The target is lipoprotein LppP from Mycobacteriales.

Target sequence: MAAALATLPPDKKTGRPWNPTPEFSDYDPCADLSAVVVTVVDATRSSPDEALMFHRGQFVGTATPEAYPFTQLEAPASTDDLVVLTYRSRQSCDACEDGVLTVVGFQWQGDHVQMLDPPPEPWDSPP

Starting nanobody, numbered sequentially along the chain: QLQLVETGGGLVKPGGSLRLSCVVSGFPANVYFMAWVRQAPGKELEWVSTIIVFLGKIYYEDSVRGRFTISTDNAKNTLYLQMSSLKPEDTAVYYCARSNQIDIGGHPIGAPWGQGTQVTVSS

Co-folded model of the target and the binder:
Amino acid sequence: MAAALATLPPDKKTGRPWNPTPEFSDYDPCADLSAVVVTVVDATRSSPDEALMFHRGQFVGTATPEAYPFTQLEAPASTDDLVVLTYRSRQSCDACEDGVLTVVGFQWQGDHVQMLDPPPEPWDSPP
Amino acid sequence: QLQLVETGGGLVKPGGSLRLSCVVSGFPANVYFMAWVRQAPGKELEWVSTIIVFLGKIYYEDSVRGRFTISTDNAKNTLYLQMSSLKPEDTAVYYCARSNQIDIGGHPIGAPWGQGTQVTVSS
């Protein structure tokens, strides 16, 4: 995990480095696909998250090209070769459970991670 | 390839019951937002119910709460709508929907629909 974080530049929107303490993790070196979700140092509720993807313990890249806030790892929906993430957006406040909930599946397909669903629209910060 | 096939519609008298089925192929139903919507003659699509299996959440439109039950059979990748105490105003074409996005009320956003199954509630 530390080696994977060392390959990442600071988050583009905040300029902050990634916090090595995971928000969520189902990391499994025996799984075809597993993930660790991190946020930036000194994060708030609206700070960006990024999912680090691993194939049998090897870092294979981030889930999305850009980070999104309000990312959760849905372990009950995830399997040996499938990671399921949810993203909340368009809330009326950072702590609100309203807005839009988006699910995106990521599947190991033998030699790469395939995004199975469109992610949320590119993110502007809430007002 | 993504397919949603609804069955189980028919003609039923008021107070009767029907179970609608939606066979899903091309994706696992338990990792998405699965929903039933309906369209009565001359009316717009109306959301009926949503189930989110992996979150353990179920939503119903107010007029069907207590009469309709949404469920899934994960082994058969099938979505169900058990309808009871049917009323003439439940007459509609019922569509199964899959979405990766829902709003605050549990309404699916941008979902593909199946072909629909007709439910007619009449004396």

All structures and outcomes here are computed predictions rather than measurements, and real binding may differ.

## Design 1: I104L

With I104L in CDR3, the nanobody is predicted to bind about as well as before. Either residue rests against target D98 and makes a backbone-to-backbone hydrogen bond with target G99, so rearranging this hydrophobic side chain changes little. The starting sequence remains the working design.

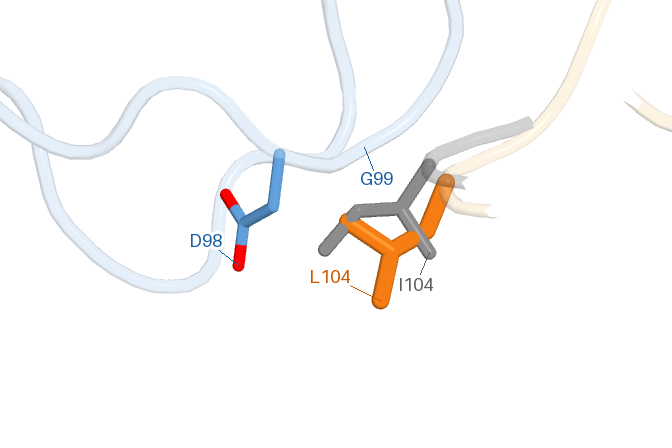
I104L beside target D98 and G99, with the old side chain in gray, the new one in orange and target residues in blue. Only one of the repeated predictions is pictured each time, with dashes for its possible hydrogen bonds; the description keeps to bonds found in a majority of the models.

## Design 2: V31W

The CDR1 replacement V31W leaves predicted binding essentially unchanged and is not kept. Valine sits against V84 on a target strand, whereas tryptophan gives up that contact and only grazes target V103. The much larger ring apparently finds no useful packing.

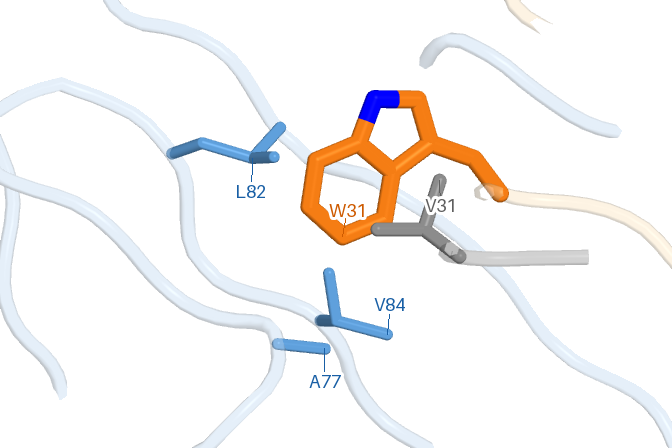
V31W with target A77, L82 and V84.

## Design 3: L55G

L55G, in CDR2, is predicted to bind neither better nor worse. Leucine only brushes target E74 and L101, and glycine has no consistent contact, which suggests this side chain contributes little. Binder Y32 also loses its packing against target V103, at no evident cost. Leucine stays.

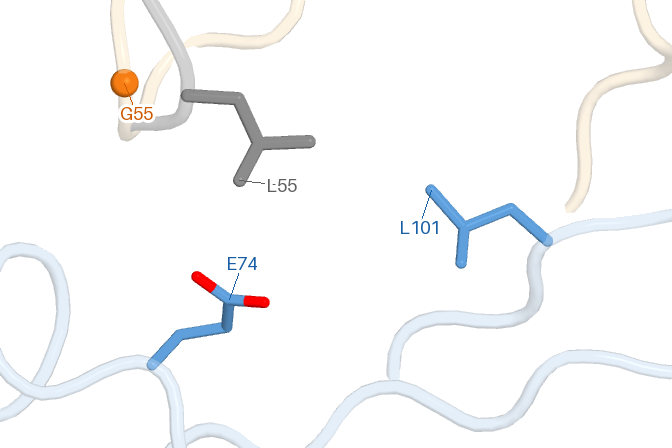
L55G near target E74 and L101.

## Design 4: F54H

Next door in CDR2, F54H is predicted to bind worse and is dropped. Phenylalanine spans target E74, A77 in a helix, and the strand residues T86 and V103. Histidine retains only A77. Binder L55 gains contact with target E74, but binder Y32 and N100 both stop packing against target V103. A smaller, more polar ring probably covers this patch less well.

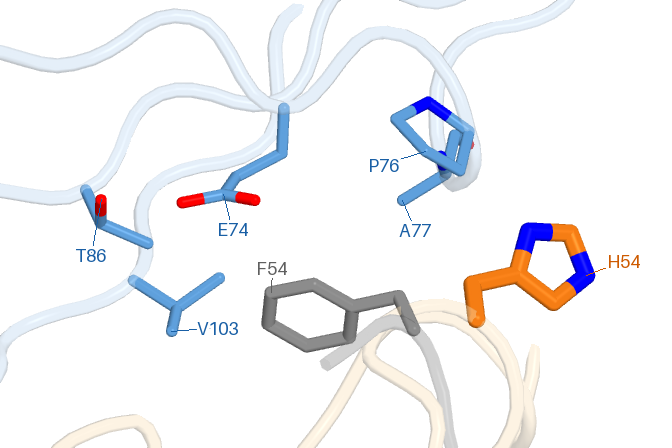
F54H among target E74, P76, A77, T86 and V103.

## Design 5: F54W + N100S

Combining F54W with the CDR3 replacement N100S gives a design predicted to bind worse. Tryptophan hydrogen bonds to target E74 and picks up target P76, but loses target T86.

Binder N100 pairs its backbone with that of target V103, makes further hydrogen bonds to the backbone of target V103 and P118, and lies against target V103 and D117. Serine preserves only the backbone pairing, and binder Y32 comes off target V103 too. Either replacement could be responsible, and neither is kept.

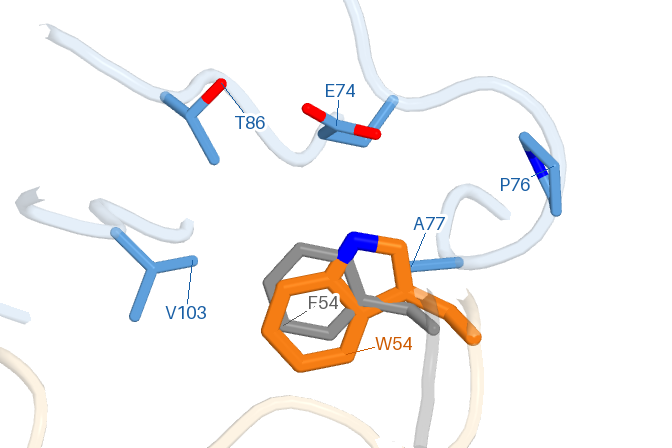
F54W with target E74, P76, A77, T86 and V103.

## Design 6: Q101Y

Q101Y, also in CDR3, is predicted to bind far worse. Glutamine lies along target V100 and T102 and hydrogen bonds to the latter. With tyrosine, the complex cannot be modelled reliably, so there are no new contacts to compare. Perhaps a rigid ring cannot fit the strand the way a flexible amide side chain does. The working design keeps glutamine.

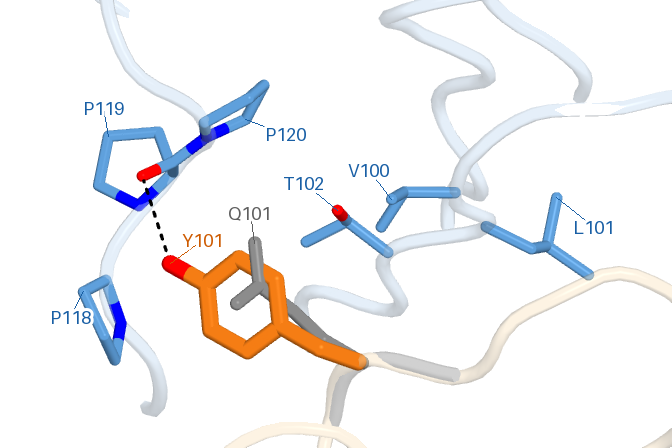
Q101Y with target V100, L101, T102, P118, P119 and P120.

## Design 7: I102L

One position further along CDR3, I102L is predicted to bind worse, so isoleucine stays. Both residues make the same main-chain hydrogen bond with target L101, and the contacts do not explain the difference. One possibility is that beta-branched isoleucine better supports the extended backbone needed to pair with a strand.

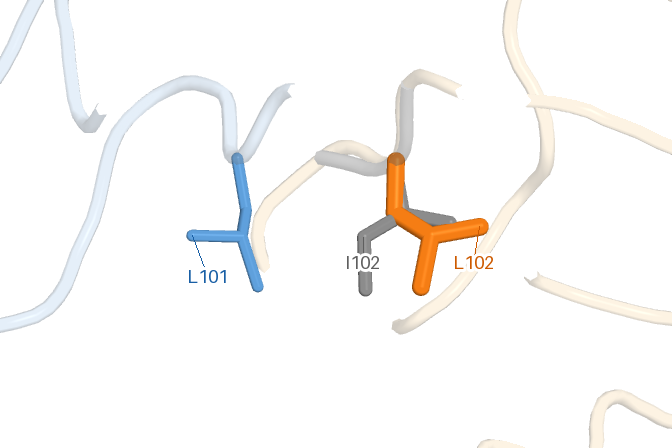
I102L beside target L101.

## Design 8: V31I

Back in CDR1, V31I is predicted to bind better and becomes the working design. Isoleucine holds on to target V84 and also reaches target A77. Its extra carbon seems to extend the hydrophobic contact across a patch where tryptophan fails to settle.

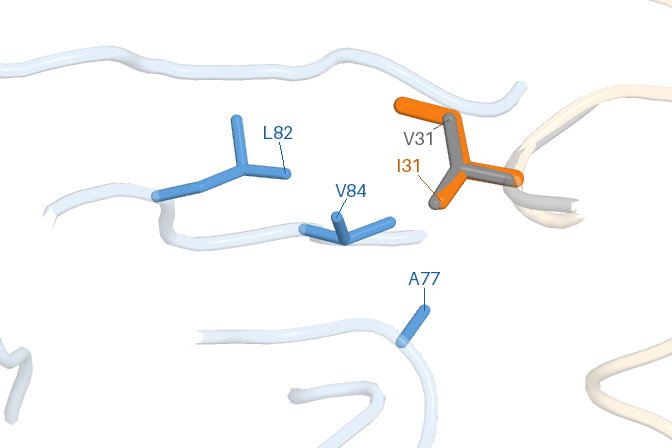
V31I with target A77, L82 and V84.

## Design 9: N100K

With N100K, the nanobody is predicted to bind worse than the new working design. Lysine maintains the backbone pairing with target V103 and touches target D117, but forms no salt bridge. The additional hydrogen bonds to target V103 and P118 disappear, along with the packing against that valine. Asparagine's short amide likely suits these backbone groups better, and it is retained.

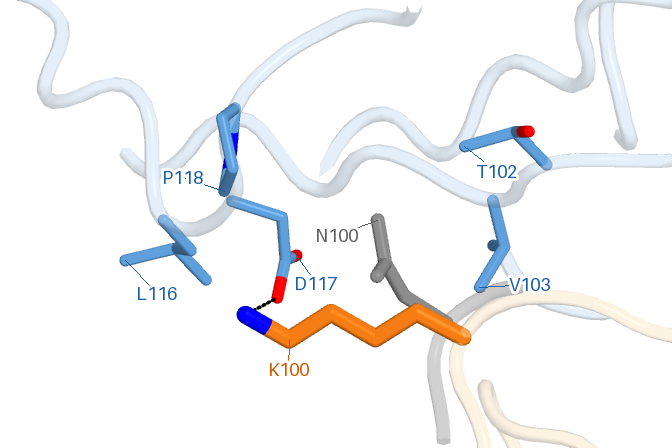
N100K with target T102, V103, L116, D117 and P118.

## Design 10: Y32R + N100H

Y32R + N100H, spanning CDR1 and CDR3, is predicted to bind far worse and is set aside. Tyrosine contacts target V103 and D117 and hydrogen bonds to the aspartate, while arginine exchanges all this for a salt bridge to it. Histidine keeps the backbone pairing and lies against target D117 and P118, but lacks asparagine's extra hydrogen bonds. Binder I31 also loses target A77.

Binder R98 already forms a salt bridge with target D117, so a second arginine may offer little compensation. The effects of the two replacements cannot be separated.

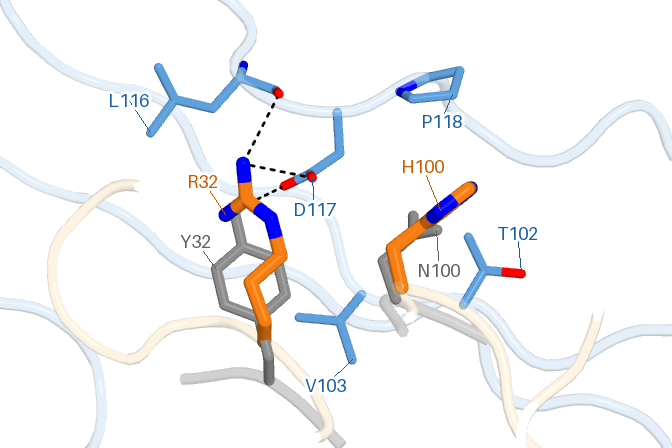
Y32R + N100H with target T102, V103, L116, D117 and P118.

## Design 11: I104S

The I104S variant is predicted to bind better, and serine joins the working design. It contacts target D98 and pairs with the backbone of target G99 just as isoleucine does, so the contacts alone give no reason. Since leucine makes no difference here, a plausible reading is that a small polar residue suits this acidic target loop better than either larger hydrophobic one.

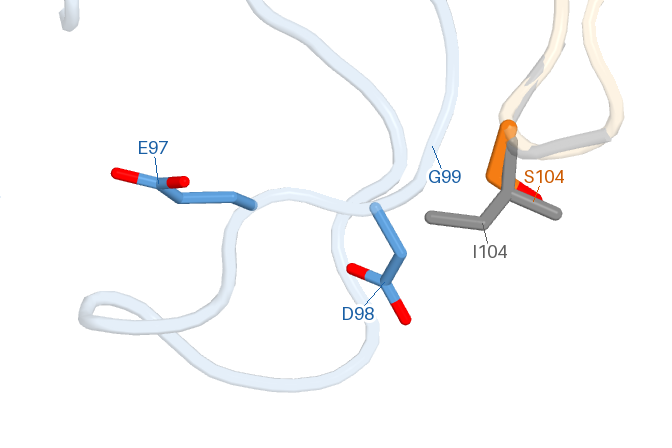
I104S beside target E97, D98 and G99.

## Design 12: P28L + P108L

P28L + P108L removes one proline from CDR1 and another from CDR3, and the result is predicted to bind better. Neither position has a lasting contact with the target before or after. Proline restricts the backbone, so the loops may now settle more easily, but that is conjecture. Both replacements are carried forward, with their individual contributions unknown.

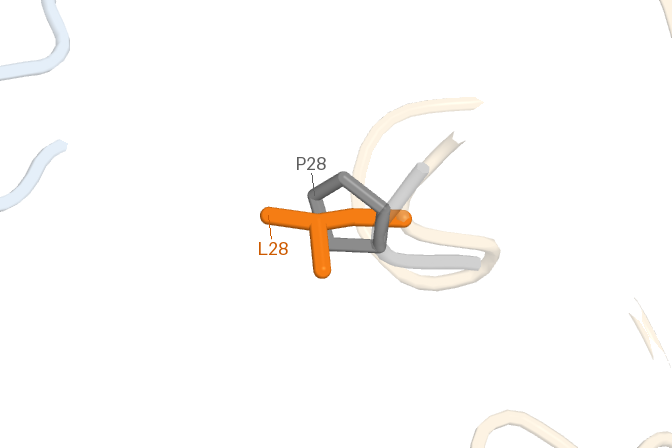
P28L, with no target residue close enough to be drawn.

## Design 13: Y32T

Predicted binding holds roughly level with Y32T. In the working design, tyrosine leans on target D117 and hydrogen bonds to it, whereas threonine merely skims target V103. That hydrogen bond therefore looks dispensable, perhaps because binder R98 and N100 also engage the aspartate. With nothing gained, tyrosine stays.

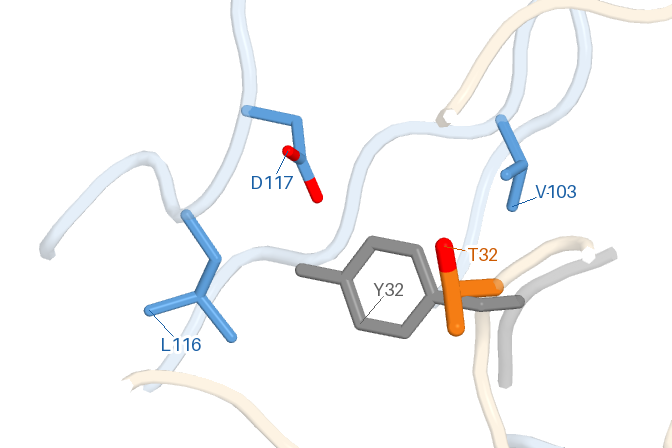
Y32T with target V103, L116 and D117.

## Design 14: I31L + N100S

The pair I31L + N100S is predicted to bind worse and is not adopted. Binder I31 by now sits against target L82 and V84, and leucine trades the V84 contact for target A77. Serine keeps the backbone pairing and, this time, the packing against target V103 and D117, but again lacks asparagine's additional hydrogen bonds. That loss fits the other results at binder position 100, although leucine may share the blame.

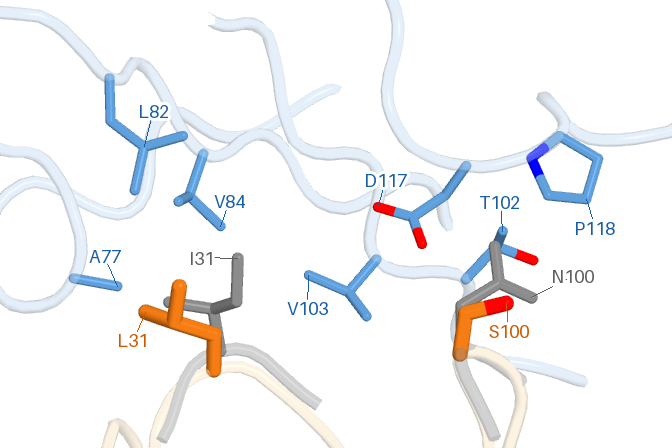
I31L + N100S with target A77, L82, V84, T102, V103, D117 and P118.

## Design 15: F33N

After the CDR1 replacement F33N, the nanobody is predicted to bind far worse. Phenylalanine covers target L101 and V103, two hydrophobic side chains on the same face of a strand. Asparagine makes only glancing contact with target V103 and D117, and the whole binder shifts.

Binder I31 leaves target L82 and V84, which binder F54 now contacts. Binder Y32 loses its hydrogen bond to target D117, and binder L55 meets target E74. The F33 ring thus appears to anchor the binding orientation, and it is kept.

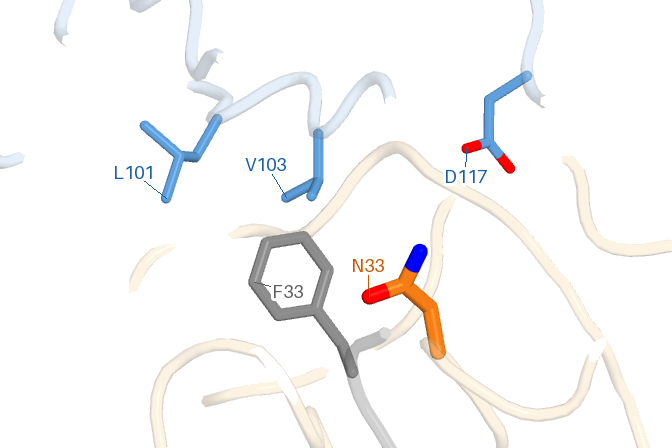
F33N with target L101, V103 and D117.

## Design 16: I31Y

I31Y is predicted to bind about as well as the working design. Tyrosine preserves the contacts with target L82 and V84, extends to target V103, G105 and D117, and hydrogen bonds to the last. Meanwhile, binder N100 gains packing against target P118 and binder F54 loses target V103. The gains and the loss may offset each other, and isoleucine remains.

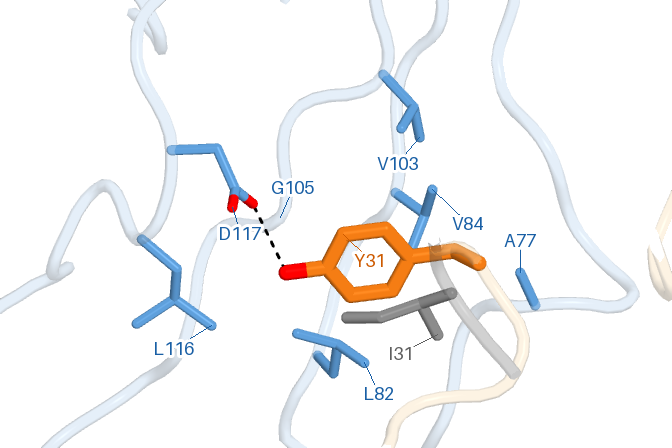
I31Y with target A77, L82, V84, V103, G105, L116 and D117.

## Design 17: I31V + S104T

With I31V + S104T, the design is predicted to bind worse, and neither replacement is kept. Valine touches target V84 but falls short of target L82. Threonine retains serine's contacts and adds a hydrogen bond to the backbone of target G99. Design 8 favors isoleucine over valine, making I31V a likely contributor, but threonine's own effect is untested.

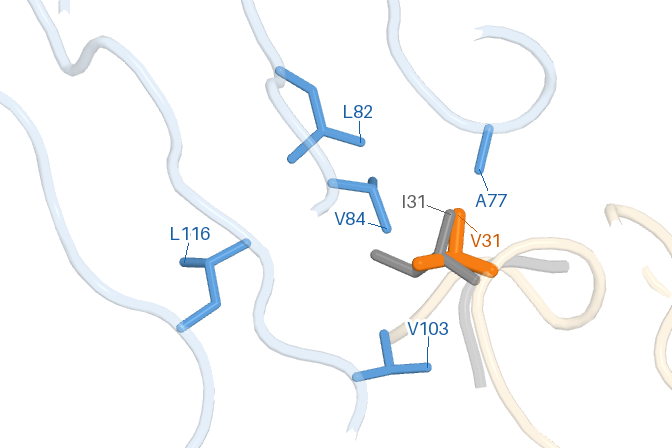
I31V with target A77, L82, V84, V103 and L116.

## The best design and what the predictions favor

The best of the series is design 12, which carries P28L + V31I + I104S + P108L. It is predicted to bind far better than the starting nanobody, and its interface is modelled with confidence.

Its sequence: QLQLVETGGGLVKPGGSLRLSCVVSGFLANIYFMAWVRQAPGKELEWVSTIIVFLGKIYYEDSVRGRFTISTDNAKNTLYLQMSSLKPEDTAVYYCARSNQIDSGGHLIGAPWGQGTQVTVSS

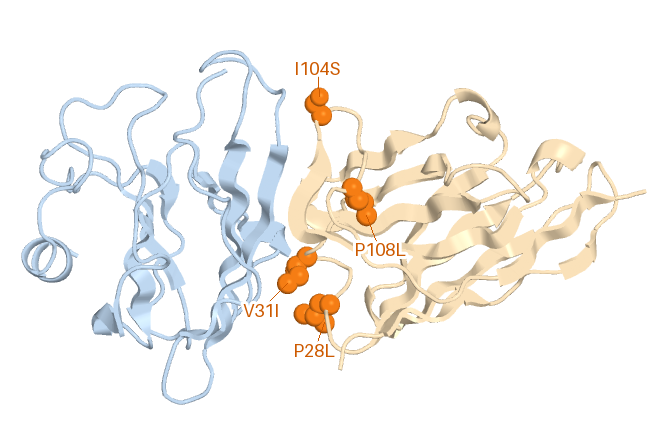
The whole final complex, with the target in pale blue, the binder in pale orange and side chains that differ from the start as orange spheres.

The predictions favor a CDR3 that runs along target G99 to V103, pairing backbones through binder positions 100, 102 and 104. They prefer asparagine at 100 for its extra bonds to the target backbone, glutamine at 101 against target T102, isoleucine at 102, and a small polar serine at 104. Binder R98 pairs with target D117 and binder I109 rests on target V100, though neither is varied here.

Hydrophobic packing supplies much of the rest, with binder F33 over target L101 and V103, and binder F54 bridging target A77, T86 and V103. At binder position 31, isoleucine is enough to reach target L82 and V84, and tyrosine does no better. The binder's side chains at 32 and 55 appear more forgiving, and leucines at 28 and 108 are favored over prolines as a pair.

For predicted binding, the things to avoid are smaller polar residues in place of binder F33 or F54, tyrosine at 101, leucine at 102, and replacements at 100 that give up asparagine's hydrogen bonds.